User: The target is a KOW domain-containing protein from Pseudomonadota, possibly just one domain, and the binder is a nanobody.

Target: MDIAVSRYCSINQVRSLVEFMQFNQAFLSHTPISGVFYQHNDFVLVVSGAHSGSKGSLVSLISLSPEPTFILELESGFDVEKKQSELAYAAS

Starting nanobody: QLQLVESGGGLVQAGGSMRLSCAASRNVLYIFMGWHRQAPGKQRELVAKIFVSWTKYADSVKGRFTISRDNTKNTVYLQMNSLKVEDTAVYYCAAGPSLREWTYWGQGTQVTVSS

Here is the predicted structure of the unmutated complex.
Amino acid sequence: MDIAVSRYCSINQVRSLVEFMQFNQAFLSHTPISGVFYQHNDFVLVVSGAHSGSKGSLVSLISLSPEPTFILELESGFDVEKKQSELAYAAS
Amino acid sequence: QLQLVESGGGLVQAGGSMRLSCAASRNVLYIFMGWHRQAPGKQRELVAKIFVSWTKYADSVKGRFTISRDNTKNTVYLQMNSLKVEDTAVYYCAAGPSLREWTYWGQGTQVTVSS
């Protein structure tokens, strides 16, 4: 591990930011991302955790590990963070 | 690295309008951008946010404030209309990879609304 890189918080923030923008560009363009089951604007049901039973649309992919995590805009208008394992497709 | 520079603040009478600008050092289309404000003695609060075309507002500013972005200029705006004295605050532009992680901040610009 490069100890000099760990001392420069701004360097880590820039790399994290670039990674975030890159996978969101793919997510928004519906380009497949390994391990990600949903795409931007998919309509989903929250099946576990907070807001279980609610439905909404996927806005953004905010992290890939330890599992894909999304920002979801609920039909109520609230935006929440949900893990991929907490979601299912809502439309039949 | 992302640098953010706010401009456009100043003194305005209640009922007036003002536009704030946030110039970014790179393209900000695919990152969360937000305007926050901090009034004296108050906690900093998110006022408006934008991600691609998705925008959201604090209830206290809905219908009066509009966030927008010009990608050709890497600039995010906050149009503030029907200003009230309670809108007086230092306004900050911020960017981050999530709604809870505002990693990059501008220096702030003072907005003062007089009655």

Where is the binding site?

Advisor: It spans a helical surface of the target, including L17, F20, M21 and L28, and strands carrying V59, I71 and the acidic E73 and D79. All structures and binding outcomes here are computed predictions, not measurements. Numbering runs sequentially along each chain, without an antibody scheme.

User: The nanobody's F32, in CDR1, rests against target F20, S60 and I71, while its T103, in CDR3, meets target Q13. How would you describe the impact of F32L/T103Q on binding?

Advisor: Strongly negative, the prediction says. The mutant has no reliable placement. Losing the aromatic ring may leave a gap, though the substitutions cannot be judged separately. The start remains the current lead.

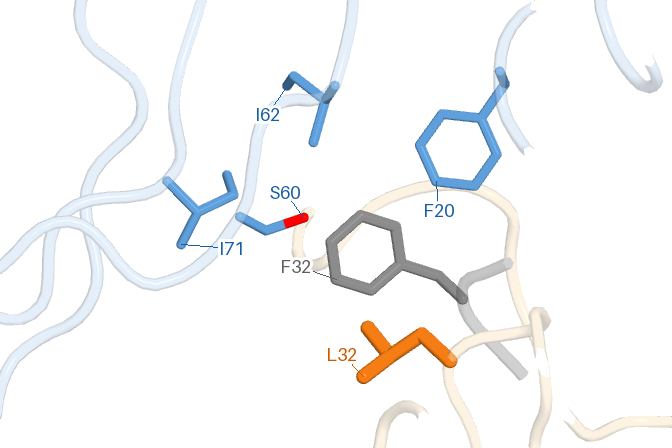
F32L beside target F20, S60, I62 and I71, with the old side chain gray, the new one orange and target residues blue. Here and below, any dashes link polar atoms that lie close in one sampled model; the text goes by what most predictions agree on, which may be fewer bonds.

User: K56, in CDR2, forms salt bridges with target E73 and D79 and a hydrogen bond to the G77 backbone. R100, in CDR3, pairs with target E81. Is K56Y/R100Y predicted to be an improvement?

Advisor: No, a large step backward, with no dependable pose. Removing positive charges that face an acidic patch is the likely cause.

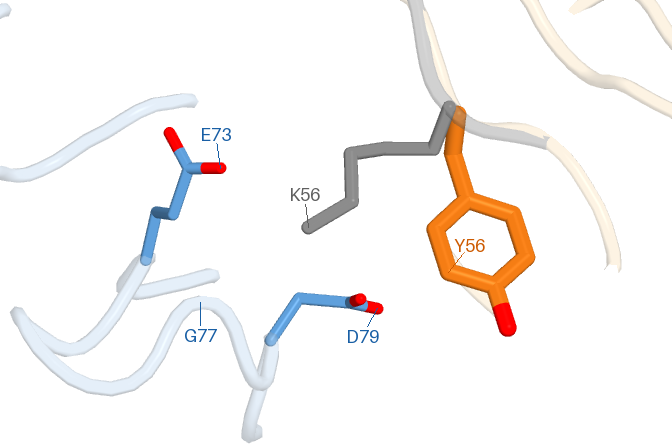
K56Y, overlaid on the earlier design's pose, with target E73, G77 and D79.

User: In CDR3, P97 touches target F20, and T103 touches target Q13. Explain briefly how P97I/T103L changes binding.

Advisor: It greatly boosts predicted binding and becomes the current lead. I97 still meets target F20, while L103 has no lasting contact. The nanobody's L99 now also reaches target V80 and E81, hydrogen-bonding to E81 through its own backbone. The loop may settle better, through either substitution or both.

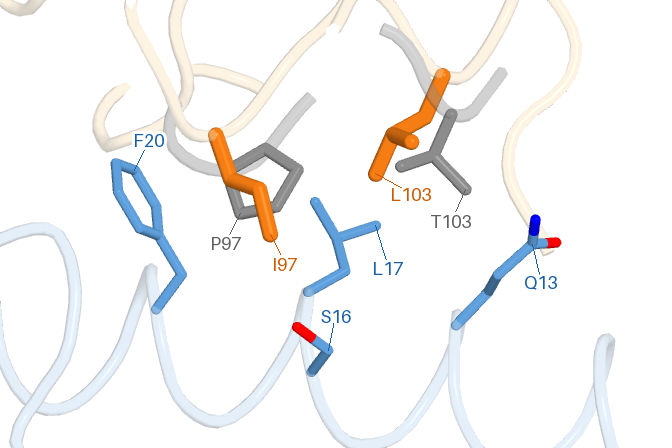
P97I/T103L with target Q13, S16, L17 and F20.

User: E101, in CDR3, makes no consistent target contact. For E101D, which way does binding move?

Advisor: Neither way appreciably, as modelled. D101 also stays clear of the target and keeps the charge, which probably explains it. The lead keeps glutamate.

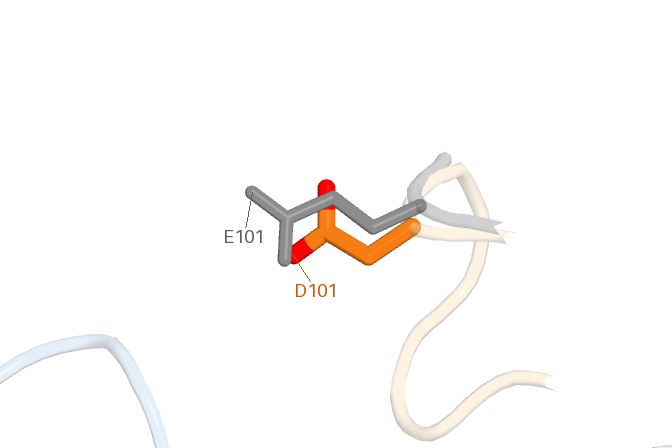
E101D, with no target residue near enough to draw.

User: F51, in CDR2, nestles among target F20, N24, L28, V59 and S60. Does F51H hold on as well as the current lead?

Advisor: No, it is expected to hold far less well, and its position is uncertain. Histidine is smaller and more polar, probably a poor match for this largely hydrophobic spot.

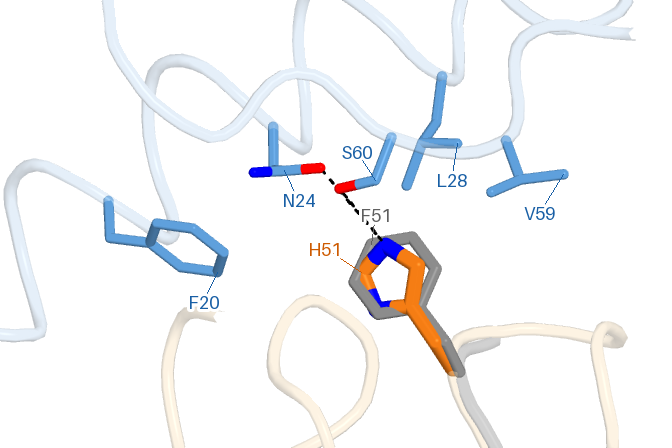
F51H with target F20, N24, L28, V59 and S60.

User: Nearby in CDR2, W54 lies against target V59, E73 and D79, hydrogen-bonding to E73. What is the impact of changing both rings with F51L/W54Y?

Advisor: Negative, by prediction. L51 retains only target L28. Y54 still touches target V59 and E73 but hydrogen-bonds to D79, which loses its salt bridge to the nanobody's K56. The smaller side chains probably fill the site less completely.

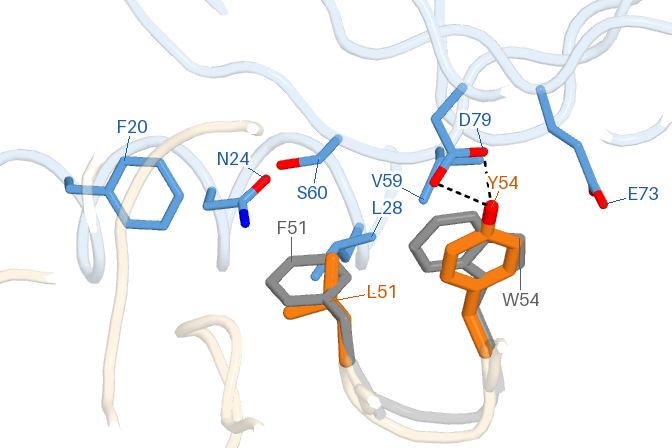
F51L/W54Y with target F20, N24, L28, V59, S60, E73 and D79.

User: Y30, in CDR1, lies along target M21, N24, Q25 and L28, and I97 meets target F20. Is Y30H/I97F predicted to improve on the current lead?

Advisor: No, a step backward. H30 loses target N24. F97 adds target R15 and L17, but the nanobody's F51 loses target F20. Reduced helix coverage or crowding around F20 could be responsible.

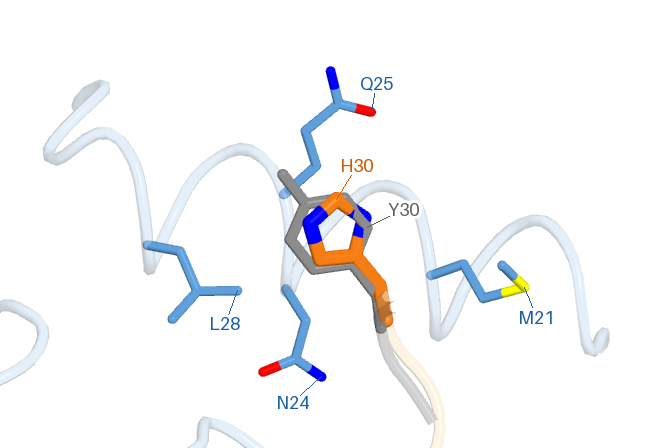
Y30H with target M21, N24, Q25 and L28.

User: How does W54L change binding, replacing the tryptophan that sits on target V59, E73 and D79?

Advisor: It severely erodes predicted binding, leaving no trustworthy pose. Leucine offers neither a broad ring nor a side-chain hydrogen bond donor, and both plausibly matter here.

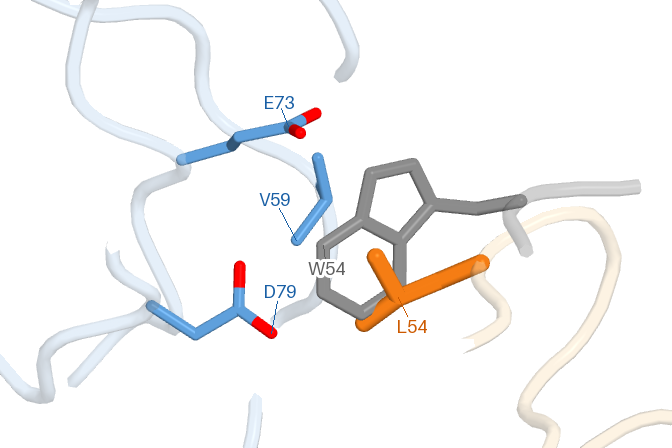
W54L with target V59, E73 and D79.

User: I31, in CDR1, touches target L17, while L99, in CDR3, contacts target I71, D79, V80 and E81. Which direction does binding take with I31L/L99V?

Advisor: No real change is predicted, so the lead stands. L31 adds target F20 and M21, V99 keeps only target I71, and the nanobody's K56 loses its bridge to D79. Gains may offset losses, or these contacts may matter little.

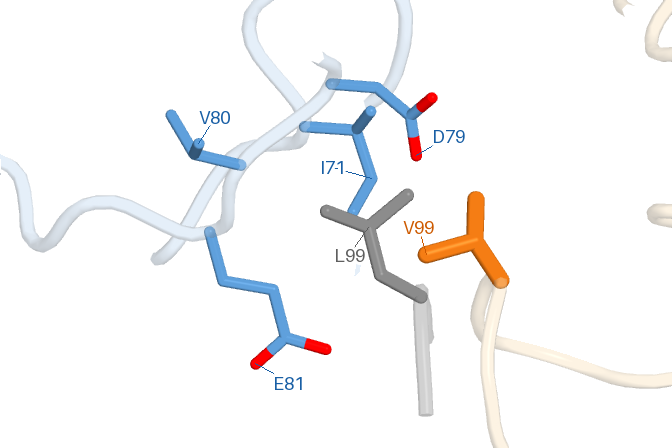
L99V with target I71, D79, V80 and E81.

User: Back to F32, which rests on target F20, S60 and I71. Does the F32V mutant hold on as well?

Advisor: No, its computed hold is far weaker. V32 only grazes target F20. The nanobody's Y30 also loses its packing against N24, as does its W54 against E73. The phenylalanine ring appears both to fill space and to support neighboring contacts.

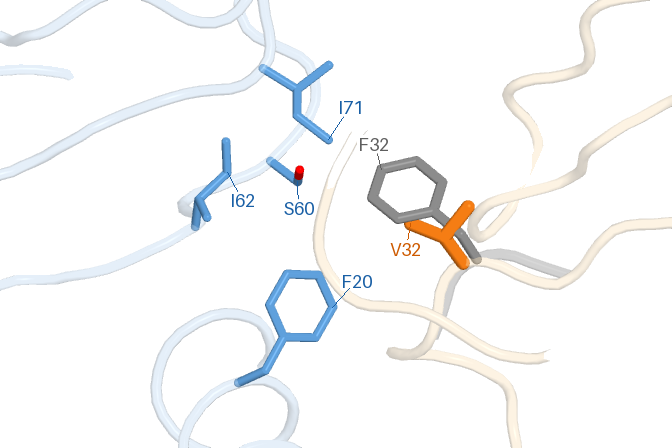
F32V with target F20, S60, I62 and I71.

User: I97, in CDR3, leans on target F20. How would you describe the impact of I97M?

Advisor: Positive, according to the prediction, and this becomes the current lead. M97 touches target S16 and L17 as well as F20. Its flexible, unbranched side chain probably follows the helix surface better than isoleucine does.

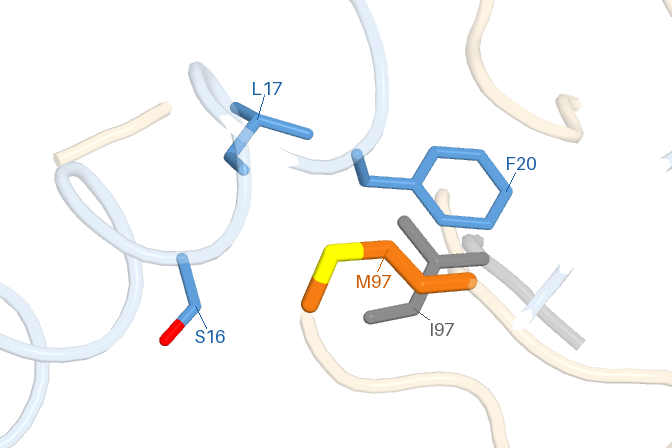
I97M with target S16, L17 and F20.

User: I31 meets target L17, and S98, in CDR3, only brushes target I62, I71 and E81. Is I31V/S98G predicted to be an improvement?

Advisor: No, roughly equal, and it is not carried forward. V31 touches target L17 and M21, while G98 brushes the same residues as serine. Both positions seem to tolerate something smaller.

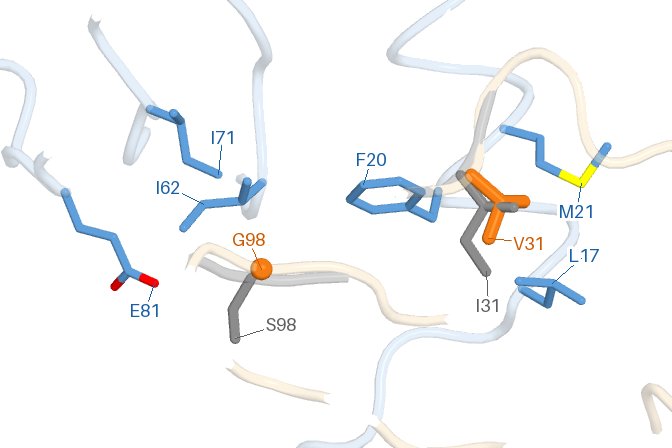
I31V/S98G with target L17, F20, M21, I62, I71 and E81.

User: Y30 covers target M21, N24, Q25 and L28, while R100 now just skims target D79 and E81. How does Y30R/R100L change binding?

Advisor: It sharply erodes modelled binding. R30 touches the same residues and L100 still skims E81, so the contacts do not explain the drop. Losing a ring on the helix, or a positive charge near the acidic patch, might contribute.

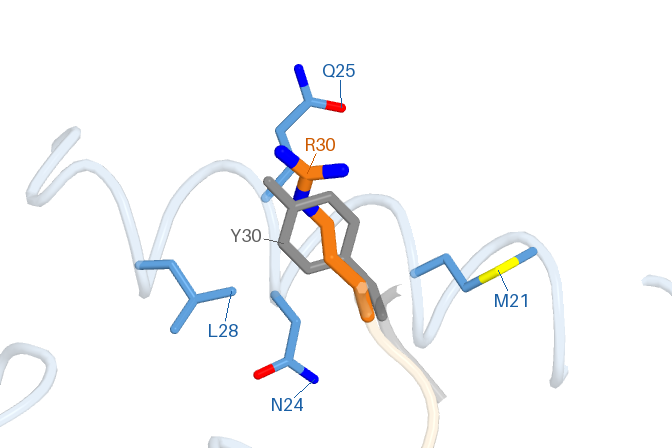
Y30R with target M21, N24, Q25 and L28.

User: N27, in CDR1, lightly touches target M21, and K56 engages target E73, G77 and D79. Which way does binding go with N27K/K56L?

Advisor: Steeply downward in the prediction, with no reliable pose. K56 is not changed alone, but both mutants lacking it fare very poorly, suggesting that its charge and hydrogen bond matter.

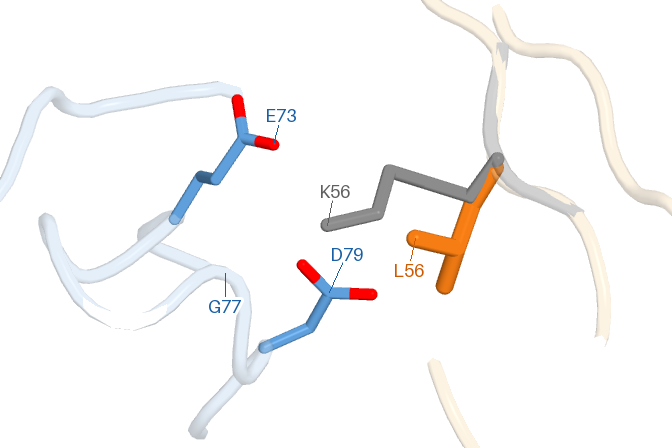
K56L, overlaid on the earlier design's pose, with target E73, G77 and D79.

User: M97 lies against target S16, L17 and F20. Does M97F hold on as well?

Advisor: No, it is predicted to hold less well. F97 touches the same residues, so the difference may lie in shape, with a rigid ring adapting less readily than methionine.

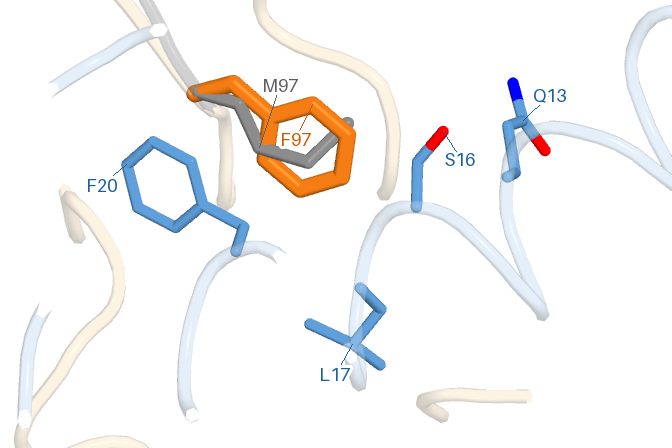
M97F with target Q13, S16, L17 and F20.

User: F51 currently contacts target F20, N24, L28 and S60. What is the impact of F51L/M97F, which also replaces that methionine?

Advisor: Negative, as computed. L51 keeps only target L28, and F97 meets target L17 and F20. The nanobody's F32 and V52 lose F20 and L28 respectively, and its Y30 trades packing on N24 for a backbone hydrogen bond. Packing looks looser, but M97F is unfavorable alone, so the share due to F51L is unclear.

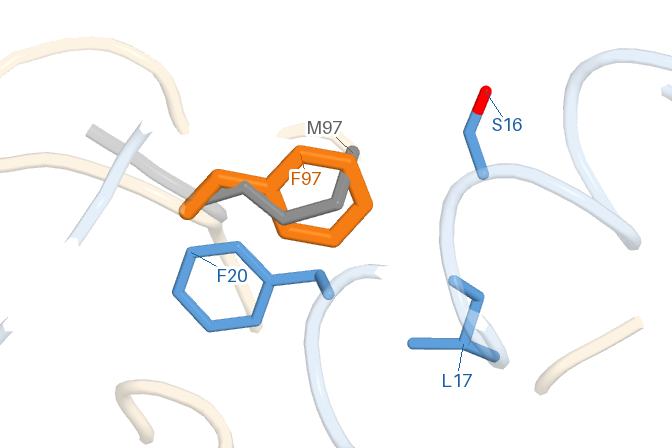
M97F in the double mutant, with target S16, L17 and F20.

User: Y30 spans target M21, N24, Q25 and L28, while Y104, in CDR3, grazes target Q13, V14 and L17. Is Y30L/Y104L predicted to beat the current lead?

Advisor: No, a step backward. L30 keeps only target M21 and Q25. L104 reaches target R7, Y8 and C9, and the nanobody's Q107 and I31 gain R7 and F20 respectively. These additions may not compensate for thinner coverage of the helix.

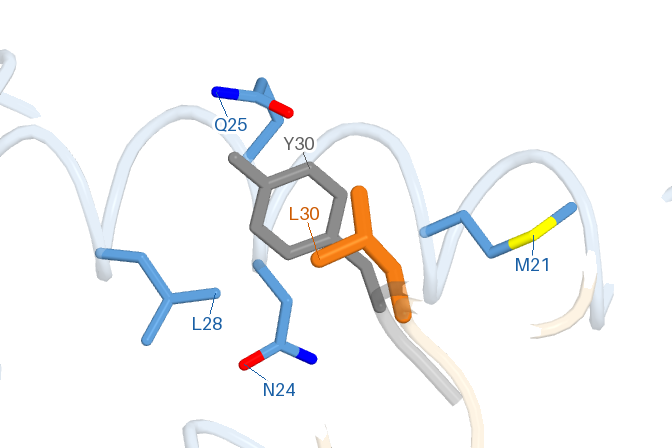
Y30L with target M21, N24, Q25 and L28.

User: S98 skims target I62, I71 and E81. L99 contacts target I71, D79, V80 and E81, with a backbone hydrogen bond to E81. How does S98G/L99P change binding?

Advisor: It boosts predicted binding and becomes the current lead. G98 brushes target F20 and I62, and P99 keeps only target I71. The nanobody's R100 gains a salt bridge to target D79 and a hydrogen bond to its backbone, while K56 loses its bridge to D79 and F32 loses target I71. Glycine and proline may reshape the loop to position R100. S98G is neutral alongside I31V, which hints at a role for proline without isolating it.

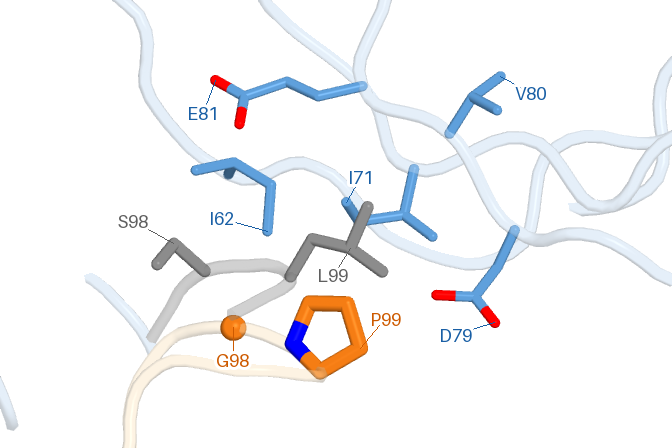
S98G/L99P with target I62, I71, D79, V80 and E81.

User: Y30 still covers target M21, N24, Q25 and L28, and M97 covers target S16, L17 and F20. Which direction does binding take with Y30L/M97I?

Advisor: Downward, by prediction. L30 gives up target N24 and L28, and I97 gives up target S16. Both shorter side chains cover less of the helix, a plausible reason for the decline.

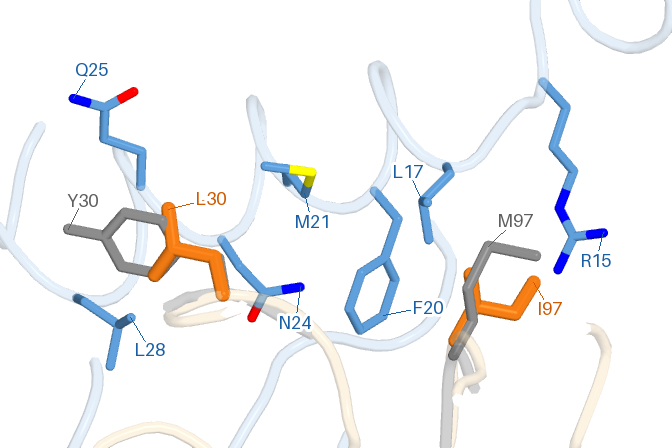
Y30L/M97I with target R15, L17, F20, M21, N24, Q25 and L28.

User: Which design comes out best overall?

Advisor: The one carrying P97M/S98G/L99P/T103L relative to the start, all in CDR3. It is predicted to bind far better than the starting nanobody, with a confidently modelled interface.

Final nanobody: QLQLVESGGGLVQAGGSMRLSCAASRNVLYIFMGWHRQAPGKQRELVAKIFVSWTKYADSVKGRFTISRDNTKNTVYLQMNSLKVEDTAVYYCAAGMGPREWLYWGQGTQVTVSS

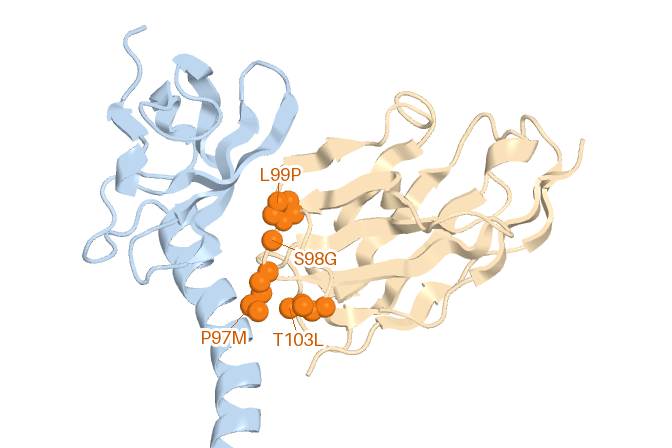
The whole final complex, with the target pale blue, the nanobody pale orange and side chains that differ from the start as orange spheres.

User: What does this target want from a binder?

Advisor: The predictions favor an aromatic core on the nanobody: F32 and F51 around target F20, Y30 along the helix from M21 to L28, and W54 on target V59 with a hydrogen bond to E73. The evidence is clearest for positions 32, 51 and 54, each changed alone. They also favor positive charges facing the acidic strands, with the nanobody's K56 paired to target E73, and its K49 and R100 to target D79.

In CDR3, they favor flexible, hydrophobic methionine at 97, followed by glycine and proline. Binder positions 31 and 101 appear to tolerate conservative substitutions. The predictions argue against shrinking the core aromatics, removing the charge at 56 or putting phenylalanine at 97.